Sequence variants of a minibinder against a DUF2255 family protein

The starting design is a 63-residue minibinder that rests two helices and a loop against its target, a DUF2255 family protein from Bacteroidota.

Target sequence: MNFPEEFYAHLATHNYTEIKGGTERDNFLEIWVVSVNNRVFARSWNKSARSWFTAFLEKGVGQLKYGEKVINVKGEKLDATAPIQKQINQAYLKRYNQKENIFYSEGITQPEYLDYTIEFFFGQVSQT

Starting design: MTAEEIKEKYGLTEEQFKAAEAFVRAERRKGRMLLSDIIAAFNKHKINPYALSAIMSYVMDNE

Co-folded model of the target and the binder:
Amino acid sequence: MNFPEEFYAHLATHNYTEIKGGTERDNFLEIWVVSVNNRVFARSWNKSARSWFTAFLEKGVGQLKYGEKVINVKGEKLDATAPIQKQINQAYLKRYNQKENIFYSEGITQPEYLDYTIEFFFGQVSQT
Amino acid sequence: MTAEEIKEKYGLTEEQFKAAEAFVRAERRKGRMLLSDIIAAFNKHKINPYALSAIMSYVMDNE
């Protein structure tokens, strides 16, 4: 199921999306989110066991926030060897090629971050 | 990674490491992590951008 059209518009026009993993008591965090052929992905800079990435691995669900809108999402770890990973690298480098961002997009596209990639799915959230 | 390993790997002075740690902790203490503010601070203070991941992980692991 595709995300709302205004979400894809948000990704194209705004650098940051907010994320909350799991059932949470945590506040929303800012991350970079990219899309490839209407599929939605993010990589985690933070490799800590307490990161939003690990929360999605454990709970499978969370929320994305853009502007005043909050959407419920399912998140699944993307296999590091998945062919689309190359397109995700290209999406980061294309979207975040500004002078202030380029070294950070080069950083998040290093091979080690293939293991820290979540794919998000809209409308399949189950909360308990 | 330890503080010493991070400083050595990314070429950070003690002052740069302490500043980077403080920027990330300040965002963490607010109950959120505004990546936009952290990146701006790293750029303003000329902290090696490649250290961002290690610093964020270090702060999270040492709370």
């Amino acid at each position: 199921m595709n995300f709302p059209e205004e979400f894809y518009a948000h990704l194209a026009t705004h650098n940051y999306t907010e994320i909350k993993g799991g059932t949470e008591r945590d506040n929303f965090l800012e991350i970079w989110v990219v899309s490839v052929n209407n599929r939605v992905f993010a990589r985690s800079w933070n490799k800590s066991a307490r990161s939003w990435f690990t929360a999605f691995l454990e709970k499978g669900v969370g929320q994305l926030k853009y502007g005043e809108k909050v959407i419920n999402v399912k998140g699944e770890k993307l296999d590091a060897t998945a062919p689309i990973q190359k397109q995700i690298n290209q999406a980061y480098l294309k979207r975040y090629n500004q002078k202030e961002n380029i070294f950070y997009s080069e950083g998040i596209t290093q091979p080690e971050y293939l293991d820290y990639t979540i794919e998000f799915f809209f409308g399949q959230v189950s909360q308990t | 990674m330890t503080a010493e390993e991070i400083k050595e790997k990314y070429g950070l002075t003690e002052e740069q490491f302490k500043a980077a740690e403080a920027f990330v902790r300040a965002e963490r203490r607010k109950g959120r992590m505004l990546l936009s503010d952290i990146i701006a601070a790293f750029n303003k203070h000329k902290i090696n951008p490649y250290a961002l991941s290690a610093i964020m992980s270090y702060v999270m692991d040492n709370e």

The binder's loop runs along target Asn27 and Glu30, and its third helix reaches from target Tyr16 to Tyr104. Its fourth helix passes from target Phe103 across Trp45 to the target loop bearing Lys47, Ser48 and Arg50. All structures and outcomes here are computed predictions, not laboratory measurements.

Each step makes replacements in the reference, the best binder so far, which is initially the starting design.

1. Q: Met33 to Ala, Asn43 to Gly and Ser57 to Thr come together. Met33 pairs backbones with target Glu30, Asn43 hydrogen-bonds to target Glu100 and Tyr104, and Ser57 to target Lys47. Would predicted binding get stronger? A: No, it would weaken greatly, leaving no reliable pose. Losing the Asn43 bonds may contribute, but the three effects cannot be separated here.

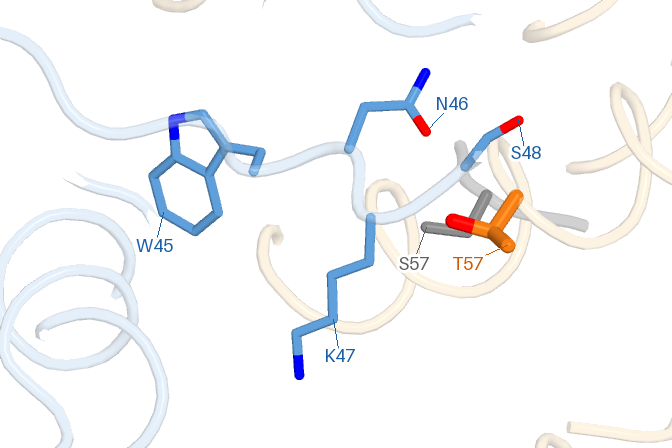
Ser57 to Thr is overlaid on the reference pose near target Lys47, with the old side chain gray, the new one orange and target residues blue. These views use one predicted model apiece and draw its polar contacts as dashes; the text counts only contacts that most of the models share.

2. Q: Leu34 lies against target Glu30, Ser36 hydrogen-bonds to that glutamate beside target Tyr16, and Asp61 bonds to target Ser48. Do Leu34 to Arg, Ser36 to Trp and Asp61 to Ser sacrifice binding strength? A: Yes, much predicted strength is lost, and the binder's placement becomes uncertain. One suspect is tryptophan, which is bulky and lacks serine's hydroxyl.

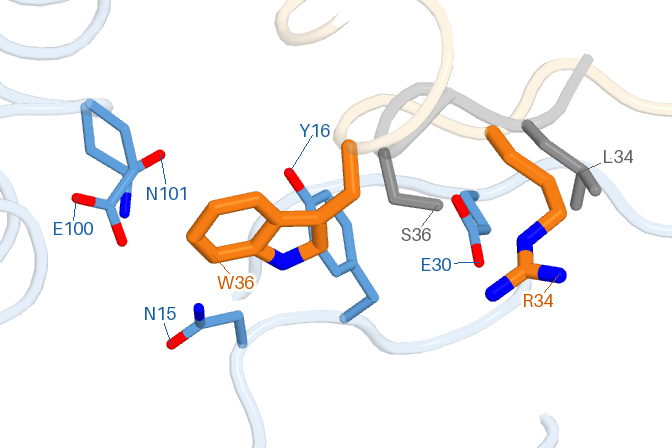
Ser36 to Trp and Leu34 to Arg are overlaid on the reference pose near target Tyr16 and Glu30.

3. Q: Leu35 to Arg changes a third-helix residue nestled against target Tyr16 and Glu30. Is this variant expected to bind better or worse than the reference? A: Far worse, with no dependable pose. A long, charged side chain probably suits this spot poorly compared with a nonpolar one.

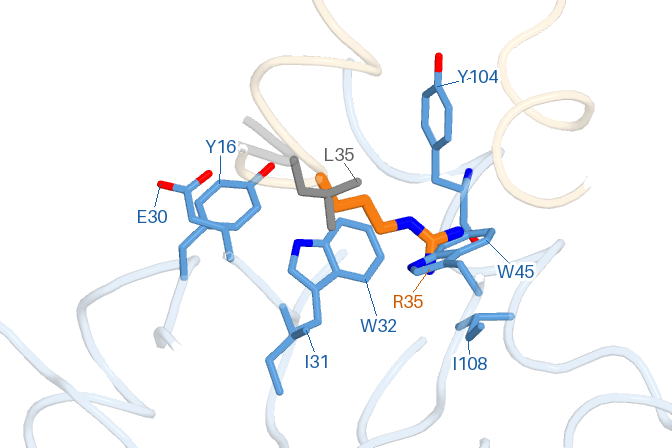
Leu35 to Arg is overlaid on the reference pose near target Tyr16, Glu30 and Trp45.

4. Q: Ser57, in the fourth helix, hydrogen-bonds to the backbone of target Lys47. If the reference acquires Ser57 to Thr, which way does predicted binding move? A: Sharply upward, and this variant becomes the reference. Threonine keeps the bond and also packs against Lys47, so its extra methyl group probably improves the fit. Its companions in step 1 therefore look responsible for that loss.

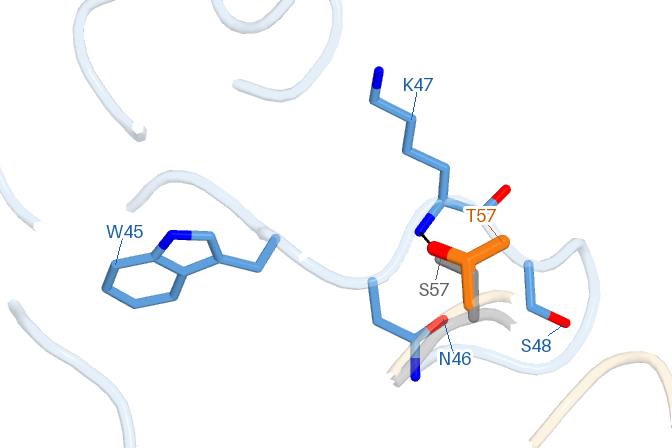
Ser57 to Thr appears beside target Asn46, Lys47 and Ser48.

5. Q: Ser36 bonds to target Glu30, Ser53 bonds to target Trp45 and Tyr113, and Met56 grazes target Trp45 and Asn46. What is the verdict on Ser36 to Thr, Ser53 to Trp and Met56 to Leu? A: Strongly detrimental in the prediction, which settles on no clear arrangement. Crowding at position 53 is plausible, though not isolated.

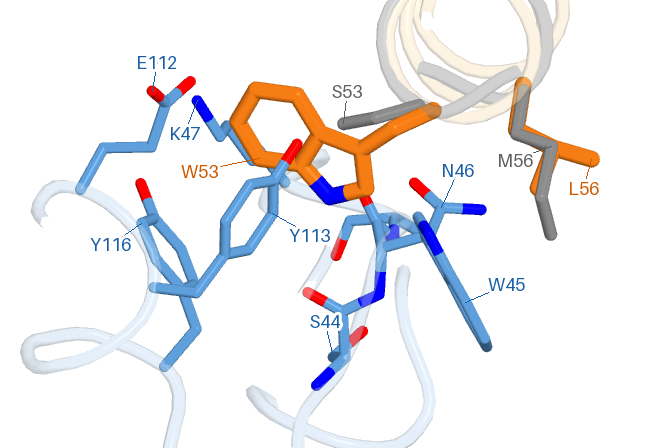
Ser53 to Trp and Met56 to Leu are overlaid on the reference pose near target Trp45 and Tyr113.

6. Q: Leu34, in the binder's loop, leans on target Glu30. Does Leu34 to Asn undermine what the reference does well? A: Yes, predicted binding falls steeply. Asn34 still touches Glu30, but binder Leu35 stops packing against it. The short polar side chain may disturb the loop, although this small contact change hardly explains so large a drop.

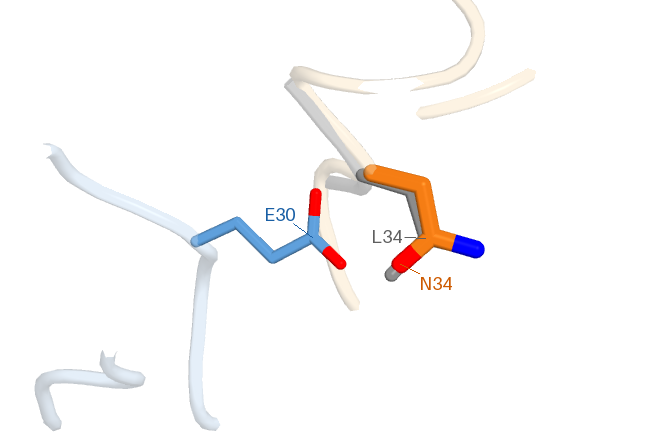
Leu34 to Asn appears beside target Glu30.

7. Q: Pro49, in the fourth helix, sits against target Phe103 and Tyr104. If the binder carried Pro49 to Trp, would predicted binding get stronger? A: No, it would weaken severely, and no trustworthy pose emerges. Proline's compact ring probably fits these aromatic side chains in a way that a large indole cannot.

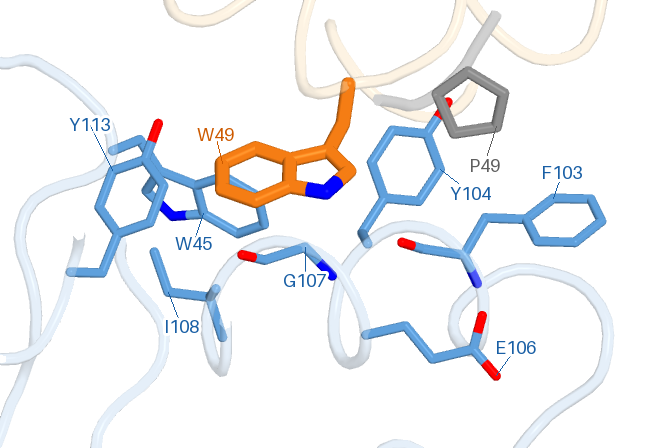
Pro49 to Trp is shown with target Phe103 and Tyr104.

8. Q: Leu52, in the fourth helix, contacts target Trp45 and Tyr104. Does Leu52 to Ile sacrifice binding strength? A: No, predicted strength is about the same, and the reference keeps leucine. Isoleucine meets the same rings, while binder Leu35 gains contact with target Ile31. Similar size and nonpolar character seem sufficient here.

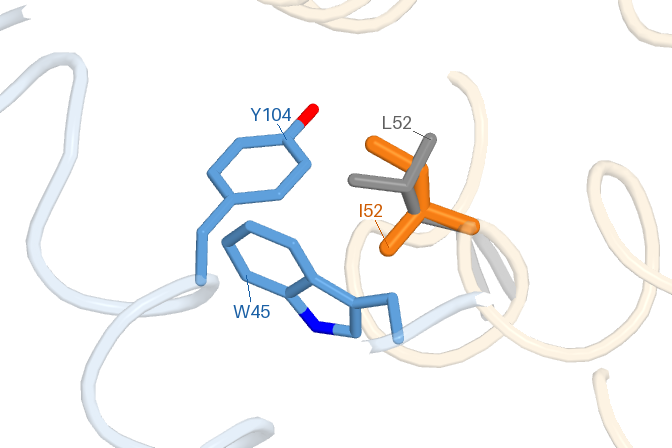
Leu52 to Ile is shown with target Trp45 and Tyr104.

9. Q: Ser53 to Asn replaces a fourth-helix residue hydrogen-bonded to target Tyr113 and the backbone of target Trp45. Is the variant expected to bind better or worse? A: Much worse, and it cannot be placed with confidence. Asparagine can also form hydrogen bonds, so its greater size is the likelier problem.

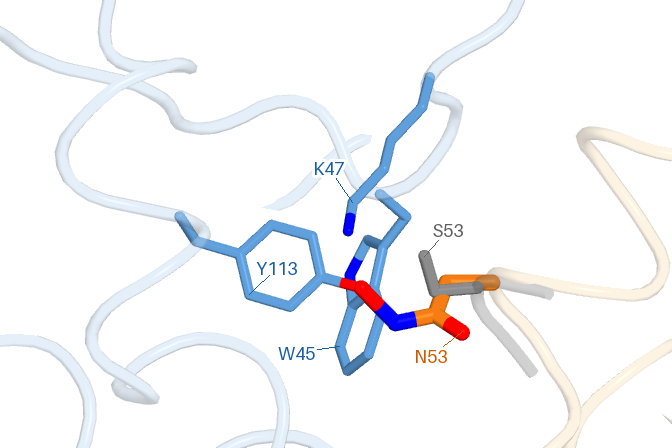
Ser53 to Asn appears near target Trp45, Lys47 and Tyr113.

10. Q: Asn43, in the third helix, hydrogen-bonds to target Tyr104 and the backbone of target Glu100. With Asn43 to Leu, which direction does modelled binding take? A: Steeply downward, without a convincing pose. Leucine is similar in size but its side chain cannot hydrogen-bond, suggesting that the amide's polar contacts matter.

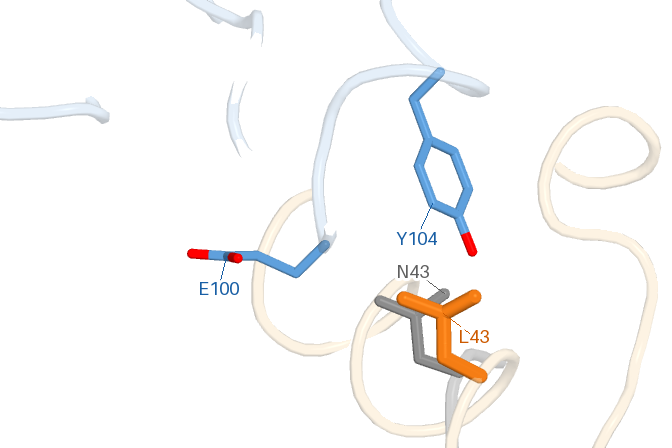
Asn43 to Leu is overlaid on the reference pose near target Glu100 and Tyr104.

11. Q: Pro49 meets target Phe103 and Tyr104, Thr57 holds target Lys47, and Met60 lies against target Asn46, Ser48, Arg50 and Ser51. What is the verdict on Pro49 to Phe, Thr57 to Asp and Met60 to Gln? A: Highly detrimental to predicted binding, with the pose unresolved. Added bulk at 49 or the loss of threonine's fit could each contribute.

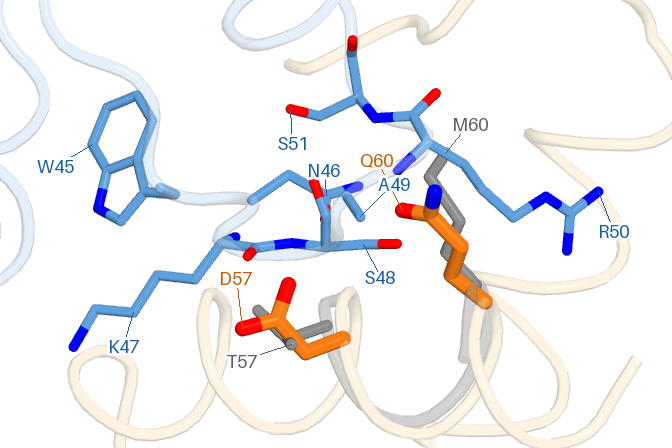
Met60 to Gln and Thr57 to Asp are overlaid on the reference pose near target Lys47, Ser48 and Arg50.

12. Q: Leu35 now touches target Tyr16, Glu30 and Trp45, while Asp61 bonds to target Ser48. Do Leu35 to Arg and Asp61 to Lys undermine the reference? A: Yes, badly, with no reliable complex predicted. Arg35 is damaging alone in step 3 and may account for this, leaving the lysine's effect unknown.

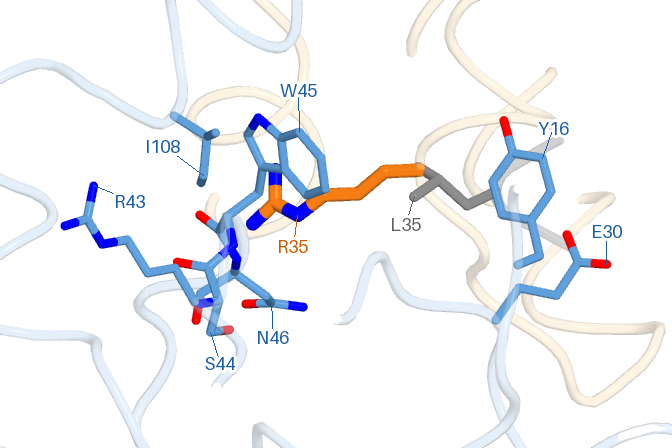
Leu35 to Arg is overlaid on the reference pose among target Tyr16, Glu30 and Trp45.

13. Q: Pro49 to Leu exchanges the ring resting on target Phe103 and Tyr104 for a branched side chain. Would predicted binding get stronger? A: No, it would be far weaker, and the pose is in doubt. Nonpolar character alone appears insufficient; proline's shape or its restraint of the backbone probably matters.

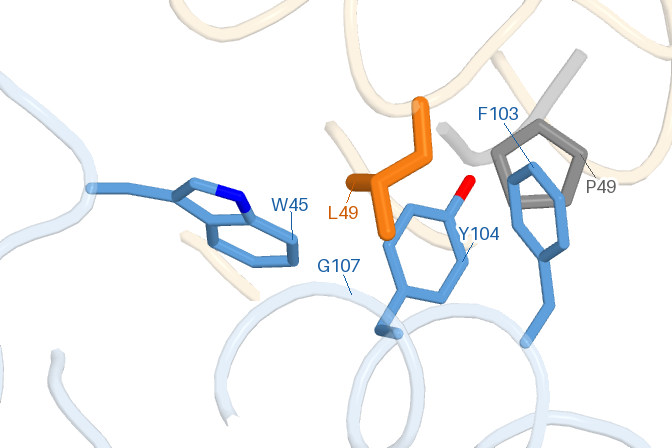
Pro49 to Leu appears near target Trp45, Phe103 and Tyr104.

14. Q: Ile39 contacts target Trp32 and Tyr104, Phe42 also meets Tyr104, and Glu63 forms a salt bridge with target Arg50. Do Ile39 to Met, Phe42 to Tyr and Glu63 to Lys sacrifice strength? A: Yes, predicted strength drops heavily, and no clear placement remains. Altered packing around Tyr104 and charge reversal near Arg50 are both possible causes.

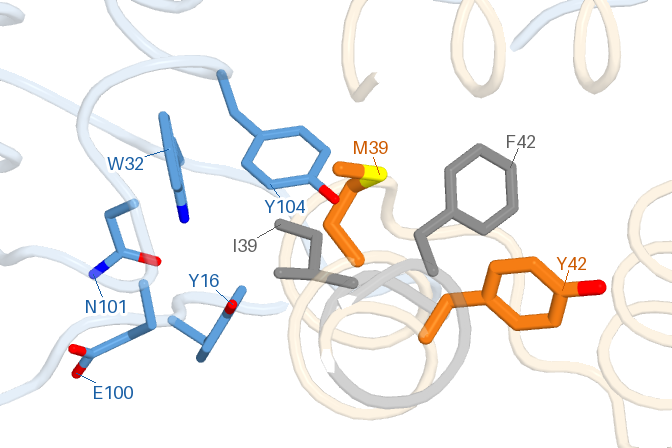
Ile39 to Met and Phe42 to Tyr are overlaid on the reference pose near target Trp32 and Tyr104.

15. Q: Leu34 touches target Glu30, and Met60 lies along target Asn46, Ser48, Arg50 and Ser51. With Leu34 to Lys and Met60 to Asp, is binding expected to be better or worse? A: Better; predicted binding improves, and both replacements enter the reference. Lys34 retains the Glu30 contact. Asp60 hydrogen-bonds to Asn46 and Ser48, while binder Asp61 loses its Ser48 bond. Lysine plausibly suits its acidic neighbor and aspartate the polar loop, but neither earns sole credit.

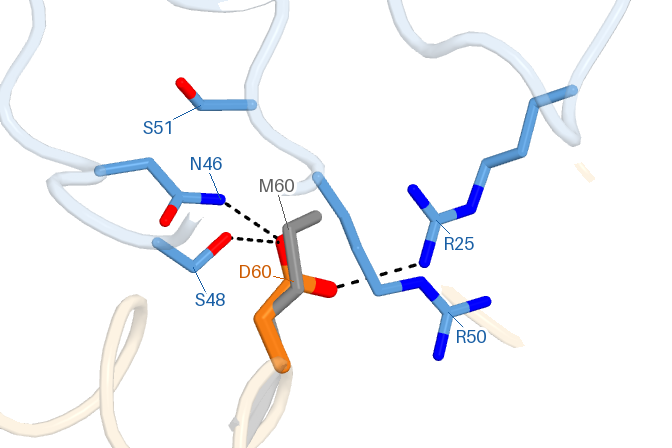
Met60 to Asp is shown with target Asn46, Ser48 and Arg50.

16. Q: Arg28, in the second helix, lies near the likewise positive target Arg50. Met33 meets target Leu29 and Glu30, and Asn43 bonds to target Glu100 and Tyr104. Where do Arg28 to Leu, Met33 to Tyr and Asn43 to Gly move predicted binding? A: Downward. Leu28 makes no lasting contact, Tyr33 preserves methionine's contacts, and Gly43 only brushes Tyr104. Packing also shifts elsewhere, but losing the Asn43 bonds is a likely cost, consistent with step 10.

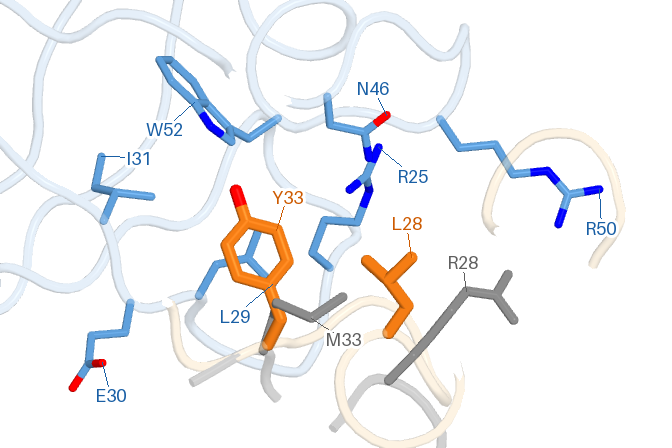
Met33 to Tyr and Arg28 to Leu appear with target Leu29, Glu30 and Arg50.

17. Q: Pro49 rests on target Phe103 and Tyr104, and Asp61 now just skims target Ser48. What is the verdict on Pro49 to Ile with Asp61 to Thr? A: Very detrimental in the prediction, which offers no dependable pose. Given steps 7 and 13, removing proline is the likelier cause.

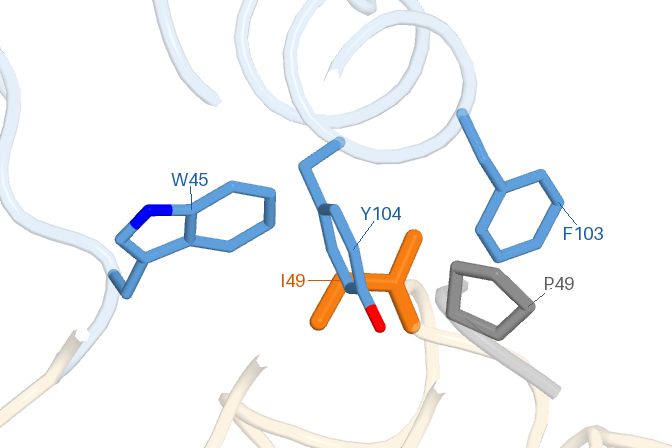
Pro49 to Ile appears beside target Phe103 and Tyr104.

18. Q: Asp60, in the fourth helix, hydrogen-bonds to target Asn46 and Ser48. Does Asp60 to Glu undermine the reference? A: Yes, predicted binding declines. Glu60 still touches both residues but loses those bonds, although it gains a backbone hydrogen bond with target Arg50 and binder Asp61 bonds to Ser48 again. With charge unchanged, the extra methylene probably carries the carboxylate past its partners.

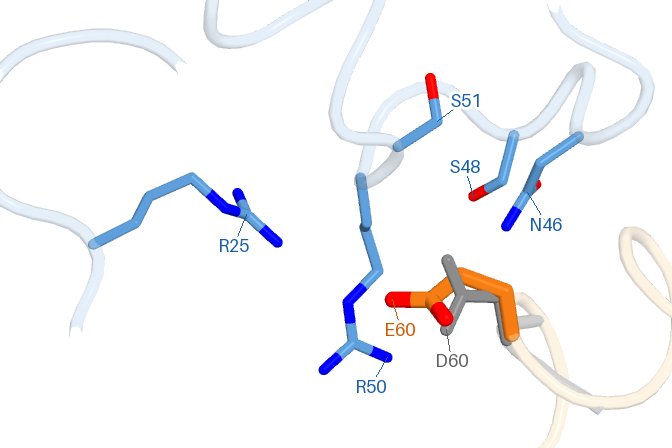
Asp60 to Glu is shown with target Asn46, Ser48 and Arg50.

19. Q: Arg28 sits near target Arg50, Arg32 grazes target Asn27, Phe28 and Leu29, and Ser53 bonds to target Trp45 and Tyr113. If the binder carried Arg28 to Phe, Arg32 to Ser and Ser53 to Gly, would predicted binding get stronger? A: Yes, and this variant becomes the reference. The new residues touch only lightly: binder Phe28 at target Asn46, Ser32 at target Asn27 and Phe28, and Gly53 at target Trp45 and Tyr113. Binder Asp60 now packs against target Arg50, and Asp61 regains its bond to target Ser48 as Thr57 loses contact there. Less repulsion near Arg50 or more room at 53 may help, but neither is tested alone.

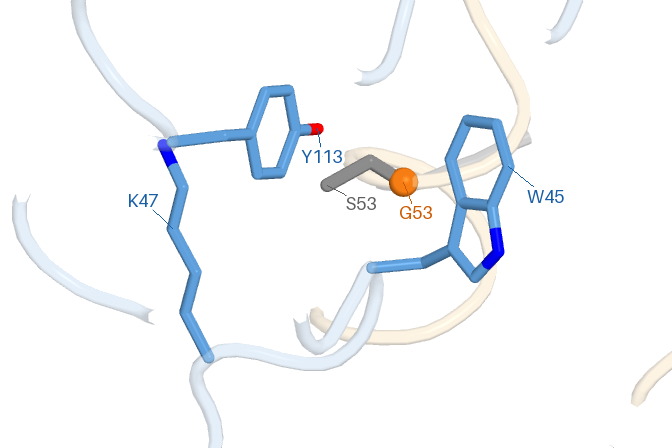
Ser53 to Gly appears near target Trp45, Lys47 and Tyr113.

The best design overall comes from step 19 and is predicted to bind far better than the start. It carries Arg28 to Phe, Arg32 to Ser, Leu34 to Lys, Ser53 to Gly, Ser57 to Thr and Met60 to Asp.

Final design: MTAEEIKEKYGLTEEQFKAAEAFVRAEFRKGSMKLSDIIAAFNKHKINPYALGAIMTYVDDNE

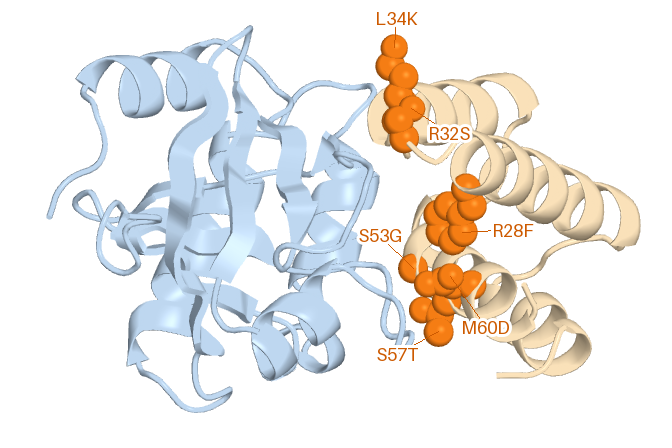
The final complex shows the target in pale blue and the binder in pale orange, with side chains that differ from the start as orange spheres.

Against this target, the predictions favor well-fitted nonpolar side chains on its aromatic surface. Binder Leu35 lies against target Tyr16, Trp32 and Trp45, Pro49 against target Phe103 and Tyr104, and either leucine or isoleucine at 52 against target Trp45 and Tyr104. Binder Ile39, Phe42 and Tyr50 add packing, and Met33 and Ser36 hydrogen-bond to target Glu30, though none of these is varied alone.

Among polar contacts, they favor binder Asn43 for target Glu100 and Tyr104, Thr57 for target Lys47, and Asp60, which finally bonds to target Asn46 and Ser48 and forms a salt bridge with target Arg50. Binder position 53 does best small, as serine or glycine, and position 34 accepts leucine or, alongside Asp60, lysine. Less positive charge near target Arg50 may also help. The predictions disfavor arginine at 35, asparagine at 34 or 53, larger residues in place of Pro49, losing the amide at 43, and lengthening Asp60 to glutamate.